User: The target is a DUF4867 domain-containing protein from Enterococcus, possibly just one domain: MFYQSVKSDPFLKYGQHLKDTSFHELCDYVSAKVKIPGDGNEYFASQDFIEQHAAIKEIQNRVYGEMEIQAGTCSGHNTMITAVEFHQGSEVIIAMTDCLLKVGKREDISENVYEESKMETFLLKKGEGVELYGTTLHYSPLKLDGTPYSTIVCLLKGTNQAIPEKKESLLVKKKNKFMLVSKEREDKIADGYFPGFIRQETF

The starting nanobody, numbered sequentially along its chain, is: QVQLVESGGGLVQAGGSLRLSCAASGITLSMYSTAWYRQDPGKQRALVARIISSVYEKYDDSVKGRFTISRDNAKNTVHLQMNSLKPEDTAVYYCNARNLRTKQDYWGQGTQVTVSS

In silico complex, binder last:
């Protein structure tokens, strides 16, 4: 599989590599307390023990300018994406394992349709962190070489929370989560997600 | 106020074609799942074709290859091109718009299609 480094120039249109020697200590601290599921994928949006860590407080200042944030984990076994999403505000991802990030640009959405063929894939090594800009399309990380992925994820506080009042909305089903799903995700389309993600055929 | 207005129905010989049109006001069709349904006397409305996005179309098996649903977002219309019509295609056809999140439906008043042998 072709992929590029998050430190390379092609990554600069999607976000930035975050230099911070404390990320290795943060990763050790969190991975000791978080269990990677045996199969499937798990996302926890907010975990108090992570949010209290000094490295997360530093991210809140440095990346979010002291806006309230949430920090949690995303771990799993995905090898492909079936959707893309974006958020208002940046997403910070810190790798507890080597993983791949498949990313695209929101500006390439046309009439609420986006093609996977426009995405690029980047390696995020264990102990490295990135900021993904609010204009960056992404989904879950992908595992590398059969090894499950595990990441720490920061977002503006309230992201992924339920919206208590039903409102007419095309792309938004949870707070601050704008999403396009592939047409094969009939389960999500039945739940009201918009089928605007064109998956690339593999030959 | 939401309004869906169908047109293009009528009487046609078997093997012929019709193009149904549905004009919407009060909603933007590109924000909805839009569809054509048919109703036979004494039966519930049945899905004929649905379009949600330019890359999501579904058809009842009986019309695949003969009917084509399309949506013109600039004109806020949805269409059903009905080719190779058969007498069993005779029914009242209804335009439908369904909100993806709330599942609320809006319906037109229907247009009669009659296919003579």
């Amino acid at each position: 599989m072709f992929y590029q480094s998050v430190k390379s120039d092609p990554f600069l249109k999607y976000g930035q590599h975050l230099k911070d020697t404390s990320f290795h200590e943060l990763c050790d601290y969190v991975s000791a307390k978080v269990k990677i599921p045996g199969d499937g994928n798990e996302y926890f949006a907010s975990q108090d023990f992570i949010e209290q860590h000094a490295a997360i407080k530093e991210i809140q200042n440095r990346v979010y300018g002291e806006m309230e944030i949430q920090a949690g984990t995303c771990s799993g076994h995905n090898t492909m994406i079936t959707a893309v999403e974006f958020h208002q505000g940046s997403e910070v991802i810190i790798a507890m394992t080597d993983c791949l990030l498949k990313v695209g640009k929101r500006e390439d959405i046309s009439e609420n349709v986006y093609e996977e063929s426009k995405m690029e894939t980047f390696l995020l090594k264990k102990g490295e962190g990135v900021e993904l800009y609010g204009t960056t399309l992404h989904y879950s990380p992908l595992k590398l070489d059969g090894t499950p992925y595990s990441t720490i994820v920061c977002l503006l506080k309230g992201t992924n929370q339920a919206i208590p009042e039903k409102k007419e909305s095309l792309l938004v089903k949870k707070k601050n989560k704008f999403m396009l799903v592939s047409k094969e995700r009939e389960d999500k389309i039945a739940d009201g997600y918009f089928p605007g993600f064109i998956r690339q055929e593999t030959f | 106020q939401v309004q869906l207005v169908e047109s293009g129905g009528g009487l046609v010989q078997a093997g012929g074609s019709l193009r149904l049109s549905c004009a919407a006001s009060g909603i933007t069709l590109s924000m909805y799942s839009t569809a054509w349904y048919r109703q036979d006397p004494g039966k519930q409305r049945a899905l004929v074709a649905r379009i949600i996005s330019s890359v999501y179309e579904k058809y009842d098996d009986s019309v695949k290859g003969r009917f084509t649903i399309s949506r013109d977002n600039a004109k806020n219309t949805v269409h059903l091109q009905m080719n190779s019509l058969k007498p069993e295609d005779t029914a009242v056809y209804y335009c439908n718009a369904r909100n993806l999140r709330t599942k609320q439906d809006y319906w037109g008043q229907g247009t009669q299609v009659t296919v003579s042998s």

Where does it sit?

Reply: The binder's CDR2 covers target residues Lys183, Glu186, Ile189, Phe194, Pro195 and Ile198, while CDR1 reaches Leu170 and CDR3 the Ala190 backbone. Every structure here, and every gain or loss, is a computational estimate rather than a measurement. Edited residues are the binder's, and their named partners are the target's. Each mutant is built on the incumbent, the best design so far.

User: Take p.Ile52Met + p.Val55Trp + p.Tyr56Arg + p.Leu100Phe. In CDR2, Ile52 touches Phe194 and Pro195, Val55 touches Ile198, and Tyr56 lies against Lys183, Ile189 and Pro195 while hydrogen-bonding to Glu186. CDR3's Leu100 grazes Leu170, Gly192 and Phe194. How does recognition change?

Reply: Predicted recognition worsens sharply, with no reliable pose. Losing tyrosine's ring and hydroxyl may matter, as may the added bulk elsewhere.

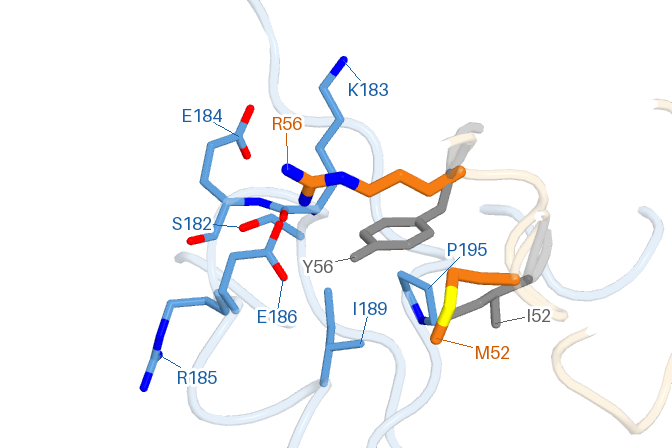
p.Tyr56Arg + p.Ile52Met overlaid on the earlier pose near target Glu186 and Pro195, with old side chains gray, new ones orange and target residues blue. The close-ups each come from a single predicted structure, whose polar contacts are dashed; the discussion ignores those that don't recur across predictions.

User: p.Tyr56His + p.Lys58Ser + p.Leu100Pro changes that tyrosine and leucine, plus CDR2's Lys58, which salt-bridges Glu186. Which describes it better, stronger or weaker?

Reply: Much weaker in the prediction, and its placement is uncertain. Both partners of target Glu186 are shortened, and proline may distort CDR3.

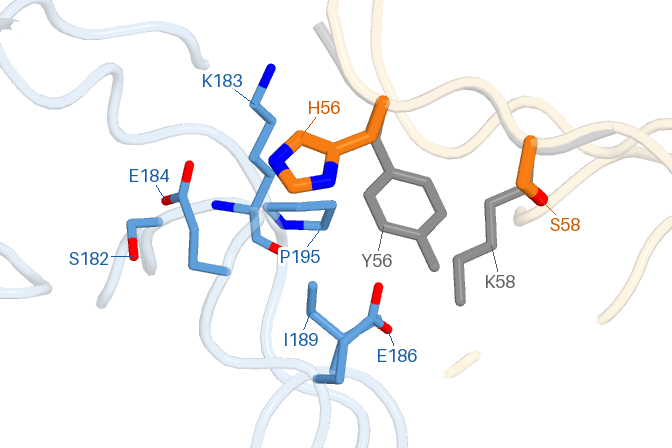
p.Tyr56His + p.Lys58Ser overlaid on the earlier pose near target Lys183 and Glu186.

User: CDR1's Ser30 skims Leu170 and Phe194, and CDR3's Thr102 has no steady partner. True or false: p.Ser30Glu + p.Thr102Ile costs binding.

Reply: False; it gains predicted binding and becomes the incumbent. Glu30 only brushes Asn112 and Leu170, but Ile102 meets Glu165. Binder Met31, Ser53 and Val55 add contacts with Ser169, Pro195 and Val113 respectively, while binder Ile52 leaves Phe194 and Lys103 loses its bond to Ala190. The extra packing may outweigh those losses.

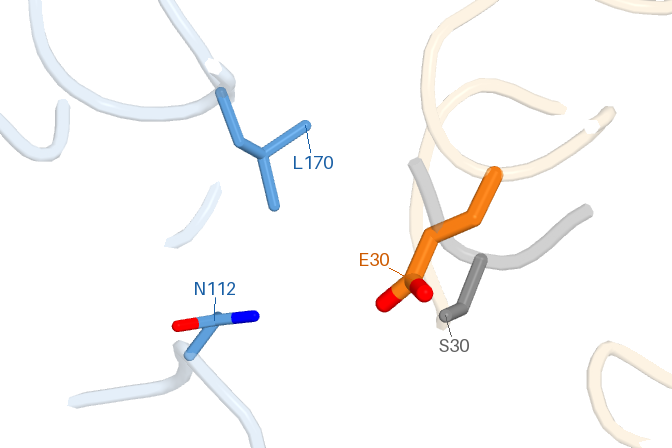
p.Ser30Glu beside target Asn112 and Leu170.

User: Ile52 now touches Pro195, and Leu100 touches Ile189. CDR2's Ser53 rests on Phe194 and Pro195, hydrogen-bonding to the latter's backbone. Is p.Ile52Val + p.Ser53Trp + p.Leu100Phe stronger or weaker?

Reply: Far weaker, as modelled, with no trustworthy pose. Tryptophan removes the bonding hydroxyl and may not fit serine's space.

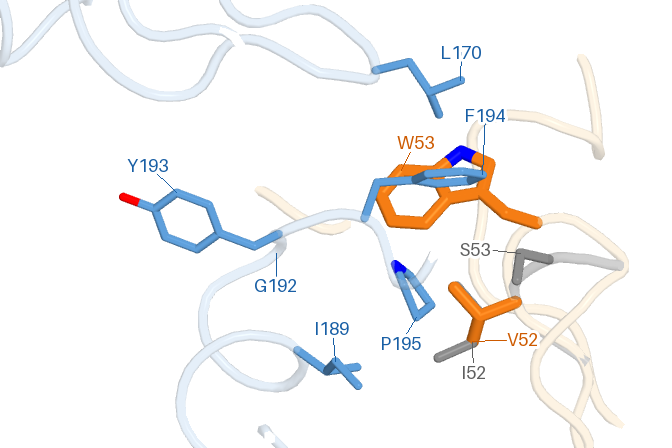
p.Ser53Trp + p.Ile52Val overlaid on the earlier pose near target Phe194 and Pro195.

User: CDR1's Met31 contacts Ser169 and Leu170, Val55 contacts Val113 and Ile198, CDR3's Arg101 salt-bridges Glu168, and Ile102 meets Glu165. Might p.Met31Tyr + p.Val55Ile + p.Arg101Asn + p.Ile102Thr bind more poorly?

Reply: No; it is predicted to bind better and takes over as incumbent, in a shifted pose. Tyr31 keeps Leu170, and Ile55 adds Pro195 and Gly196. Asn101 hydrogen-bonds to Ser169, Lys173 and the Lys167 backbone, while Thr102 lies along Lys166, Lys167 and Glu168. Binder Tyr32 and Asn99 engage Glu168, Ile52 regains Phe194, and Leu100 leaves Ile189. Fuller nonpolar packing and several hydrogen bonds plausibly repay the lost salt bridge, though no edit is isolated.

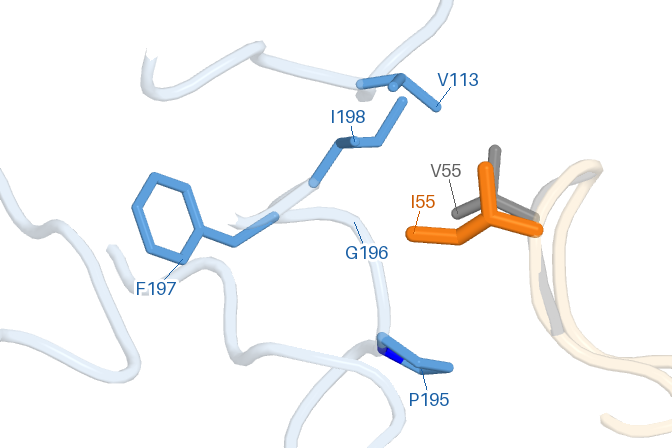
p.Val55Ile among target Val113, Pro195, Gly196 and Ile198.

User: Does p.Glu30Ser + p.Ile52Val + p.Ser54Gly + p.Asn101Arg reduce the hold? Glu30, Ile52 and Asn101 sit as just described, and CDR2's Ser54 grazes Val113.

Reply: Yes, the predicted hold drops greatly, leaving no dependable pose. Arginine served at 101 earlier, but may not suit the shifted arrangement beside target Lys167 and Lys173.

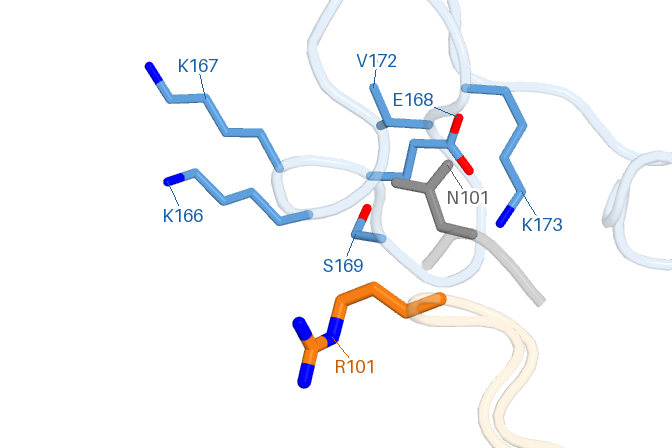
p.Asn101Arg beside target Lys167, Ser169 and Lys173.

User: How does p.Ile52Leu + p.Tyr56Lys alter recognition? Both old residues touch Pro195, with Ile52 also on Phe194 and Tyr56 bonded to Glu186.

Reply: Computed recognition is far worse, and the pose is unresolved. Lysine could pair with target Glu186 but lacks a flat packing face; leucine's different branching may also hurt.

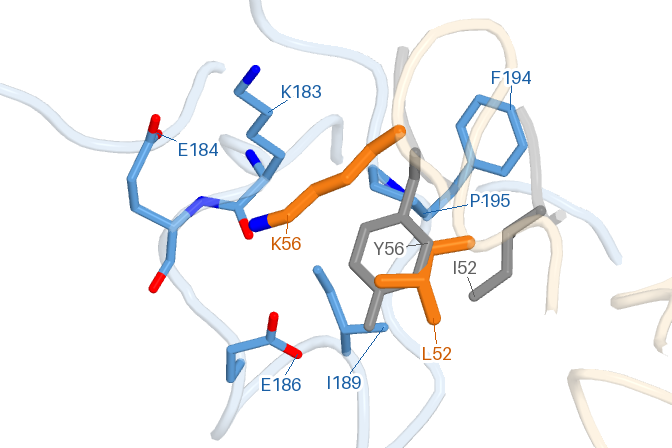
p.Tyr56Lys + p.Ile52Leu overlaid on the earlier pose near target Glu186, Phe194 and Pro195.

User: Ser53 bonds to Pro195, Ile55 spans Val113 to Ile198, CDR3's Asn99 touches Glu168, and Thr102 lines Lys166 through Glu168. Which fits p.Ser53Trp + p.Ile55Thr + p.Asn99Asp + p.Thr102Arg, stronger or weaker?

Reply: Much weaker by prediction, without a credible pose. Aspartate may repel target Glu168 and arginine the lysines, while both CDR2 edits may spoil the packing.

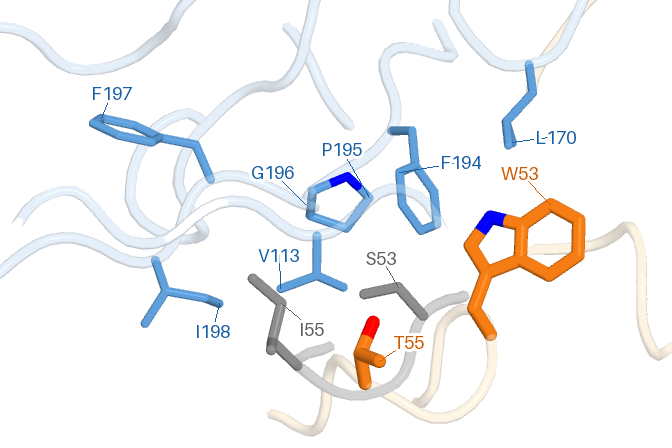
p.Ile55Thr + p.Ser53Trp near target Val113, Phe194, Pro195 and Ile198.

User: Glu30 brushes Asn112 and Leu170, Ser54 grazes Val113, and CDR3's Gln104 has no steady partner. True or false: p.Glu30Leu + p.Ser54Arg + p.Gln104Glu costs binding.

Reply: False; predicted binding rises, making this the incumbent. Leu30 settles against Leu170 and Arg54 against Val113, while Glu104 stays unengaged. Binder Tyr31 adds Glu168 and Ser169, and Ile55 adds Phe197. Binder Ile52 leaves Phe194, Tyr32 loses its bond to Glu168, and Asn99 now hydrogen-bonds there instead of packing. Turning glancing contacts into nonpolar packing probably helps.

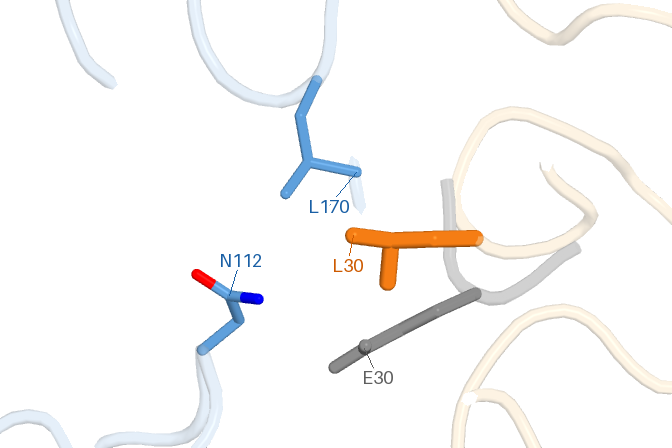
p.Glu30Leu beside target Asn112 and Leu170.

User: CDR1's Tyr32 skims Glu168, Arg54 touches Val113, and CDR3's Lys103 again bonds to the Ala190 backbone. Is p.Tyr32Arg + p.Arg54Phe + p.Lys103Ile stronger or weaker?

Reply: Far weaker in the model, with no secure placement. Isoleucine's side chain cannot donate a hydrogen bond, which is one possible cause among three edits.

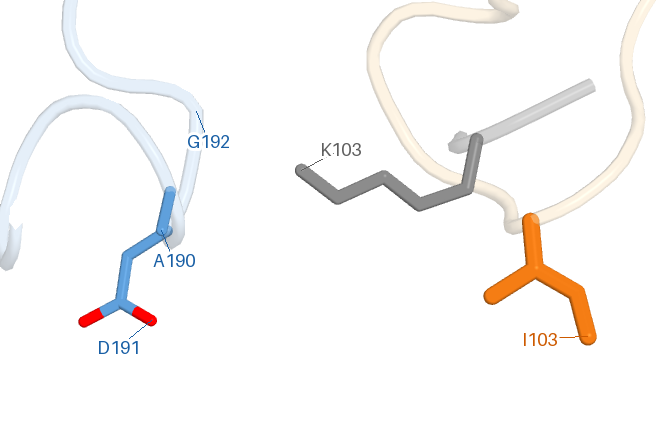
p.Lys103Ile overlaid on the earlier pose near target Ala190, Asp191 and Gly192.

User: Might p.Tyr56Leu + p.Asn99Tyr + p.Leu100Gln bind more poorly? Tyr56 bonds to Glu186, Asn99 bonds to Glu168, and Leu100 grazes Gly192 and Phe194.

Reply: Yes, much poorer binding is expected, and no pose is convincing. Leucine is hydrophobic but cannot bond to target Glu186, and tyrosine may crowd position 99.

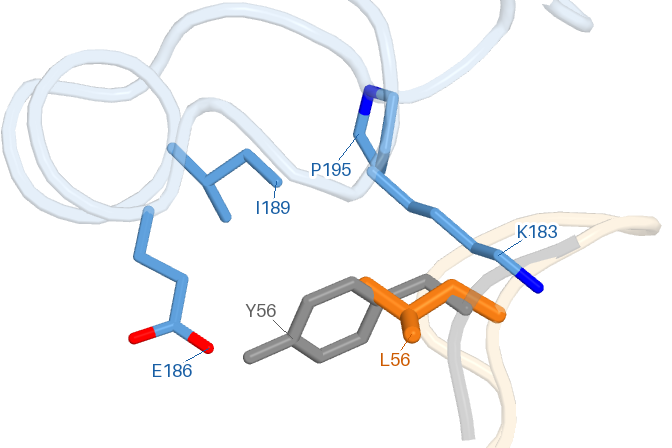
p.Tyr56Leu near target Lys183, Glu186, Ile189 and Pro195.

User: Does p.Tyr32Phe + p.Tyr56Arg + p.Leu100Phe reduce the hold? Tyr32 and Leu100 make only glancing contacts, while Tyr56 keeps its four partners.

Reply: Yes, the computed hold falls steeply, with no reliable pose. Losing Tyr56 is the likeliest cause, although Phe100 also recurs in poorly scoring mutants.

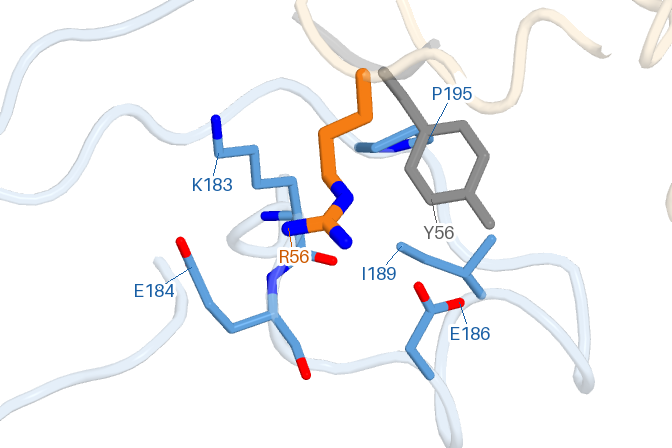
p.Tyr56Arg overlaid on the earlier pose near target Lys183, Glu186 and Ile189.

User: Tyr31 covers Glu168 through Leu170, Arg54 touches Val113, and Ile55 meets Val113 and Pro195 through Ile198. How does p.Tyr31Glu + p.Arg54Lys + p.Ile55Met alter recognition?

Reply: Predicted recognition worsens greatly, and the placement is doubtful. Glutamate may repel target Glu168, and flexible methionine may fit less snugly than branched isoleucine.

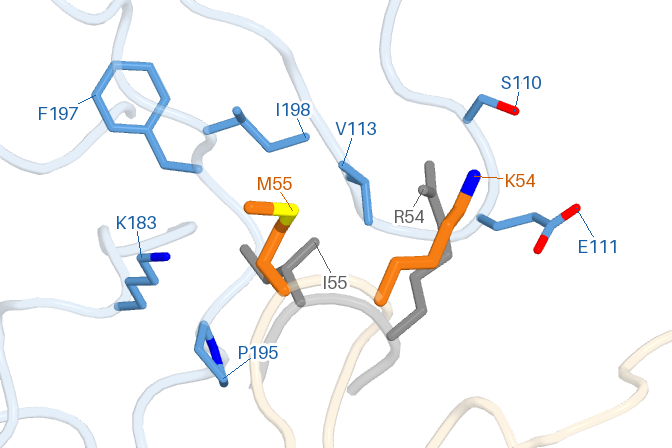
p.Ile55Met + p.Arg54Lys near target Glu111, Val113, Phe197 and Ile198.

User: Ile55 has those same partners, and Asn101 bonds to the Lys167 backbone and touches Lys173. Which describes p.Ile55Val + p.Asn101Leu, stronger or weaker?

Reply: Much weaker, by prediction. Val55 loses Phe197 but keeps the rest, and Leu101 touches only Ser169. Binder Leu30 loses Leu170, and Tyr31 loses Glu168 and Ser169. Removing the amide may unseat CDR1 from that target loop, though the smaller valine could contribute.

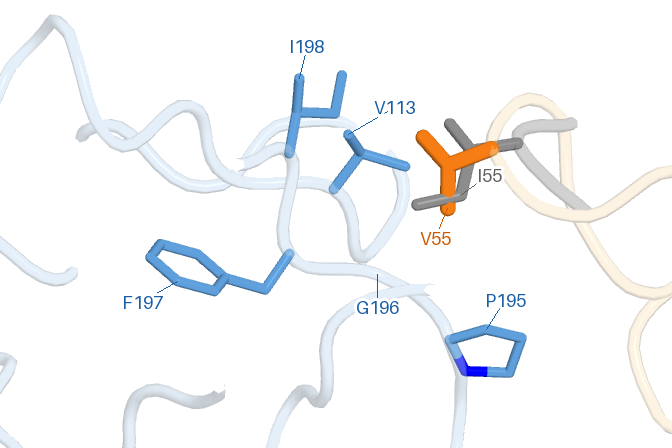
p.Ile55Val among target Val113, Pro195, Phe197 and Ile198.

User: Tyr31 covers Glu168 through Leu170, while Ile52, Ile55 and Tyr56 all touch Pro195. True or false: p.Tyr31Phe + p.Ile52Leu + p.Ile55Met + p.Tyr56Ser costs binding.

Reply: True, much predicted binding is lost, and no clear pose emerges. Serine keeps a hydroxyl but probably lacks tyrosine's reach, and three side chains around target Pro195 change together.

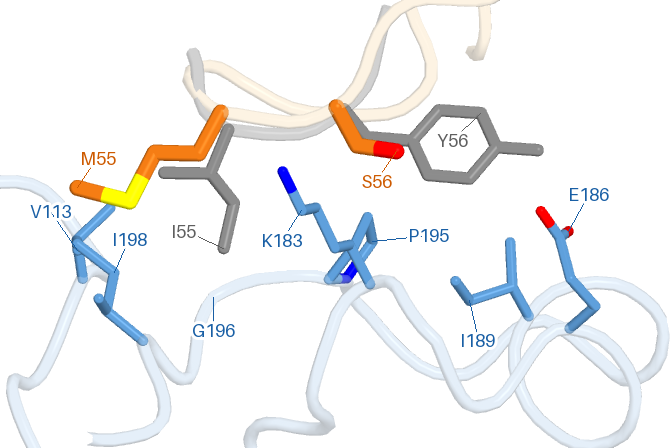
p.Ile55Met + p.Tyr56Ser overlaid on the earlier pose near target Glu186, Pro195 and Ile198.

User: Tyr31 covers that same stretch, Lys58 pairs with Glu186, and Thr102 touches Lys167. Is p.Tyr31Gln + p.Lys58Phe + p.Thr102Tyr stronger or weaker?

Reply: Far weaker, as computed, with the pose in doubt. Giving up both a packing ring and a salt bridge could explain it.

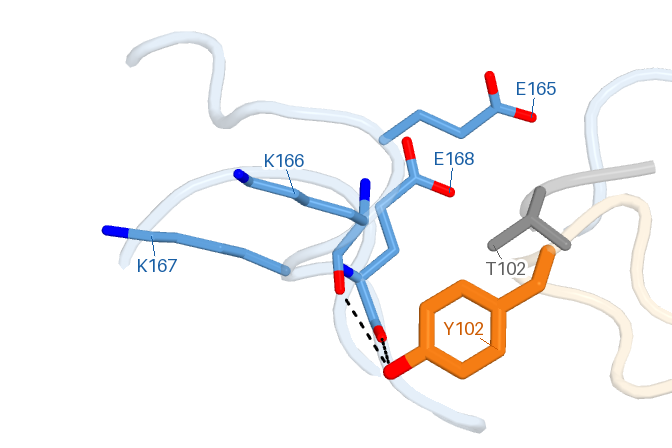
p.Thr102Tyr beside target Glu165 through Glu168.

User: Leu30 rests on Leu170, Ser53 bonds to Pro195, and Asn99 bonds to Glu168. Might p.Leu30Gln + p.Ser53Gly + p.Asn99Leu bind more poorly?

Reply: Yes, far poorer binding is expected. Gln30 and Leu99 have no lasting contacts, and Gly53 merely skims Phe194. Binder Tyr31 loses Glu168 and Ser169, and Lys58 loses its salt bridge. Binder Arg54 gains one with Glu111, apparently too little compensation.

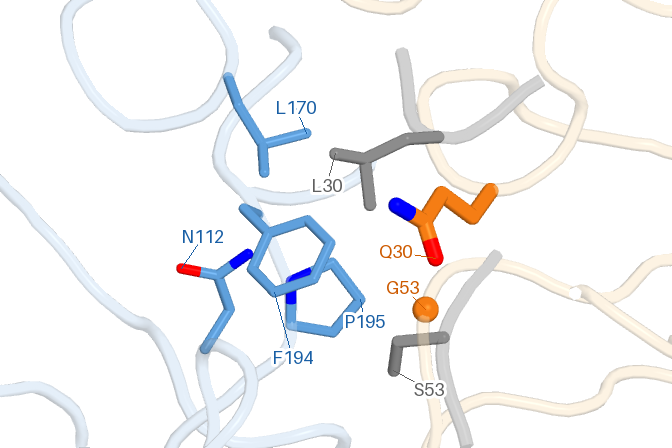
p.Ser53Gly + p.Leu30Gln near target Leu170, Phe194 and Pro195.

User: Which design is best overall, and what does this target want?

Reply: The incumbent carrying p.Ser30Leu + p.Met31Tyr + p.Ser54Arg + p.Val55Ile + p.Arg101Asn + p.Gln104Glu is predicted to bind far better than the start, with a confidently modelled interface: QVQLVESGGGLVQAGGSLRLSCAASGITLLYYSTAWYRQDPGKQRALVARIISRIYEKYDDSVKGRFTISRDNAKNTVHLQMNSLKPEDTAVYYCNARNLNTKEDYWGQGTQVTVSS

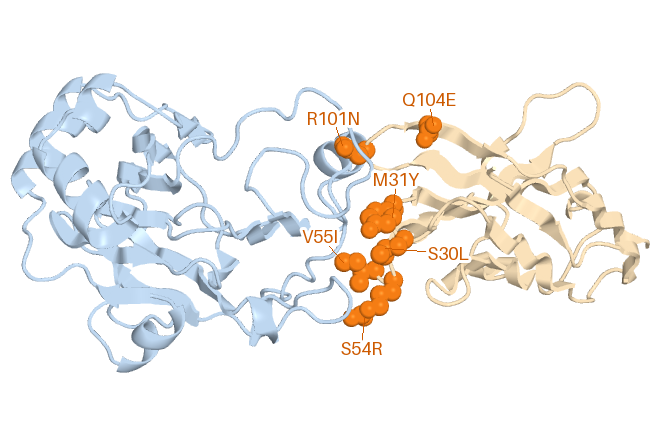
The final complex, with the target pale blue, the binder pale orange and side chains differing from the start as orange spheres.

The predictions favor a CDR2 fitted around target Pro195: isoleucine at binder positions 52 and 55, a small hydrogen-bonding serine at 53, and Arg54 against target Val113. Binder Tyr56 supplies both ring packing and a bond to target Glu186, which binder Lys58 also engages.

Along the target's Lys167 to Lys173 loop, they favor binder Leu30 and Tyr31 for packing, and small polar Asn99, Asn101 and Thr102. Binder Lys103 adds a bond to the target's Ala190 backbone.

They disfavor replacing binder Tyr56, Ile52 or Leu100, enlarging or removing the side chain at 53, and making 99 or 101 hydrophobic. Because every mutant combines edits, each of these preferences remains an inference.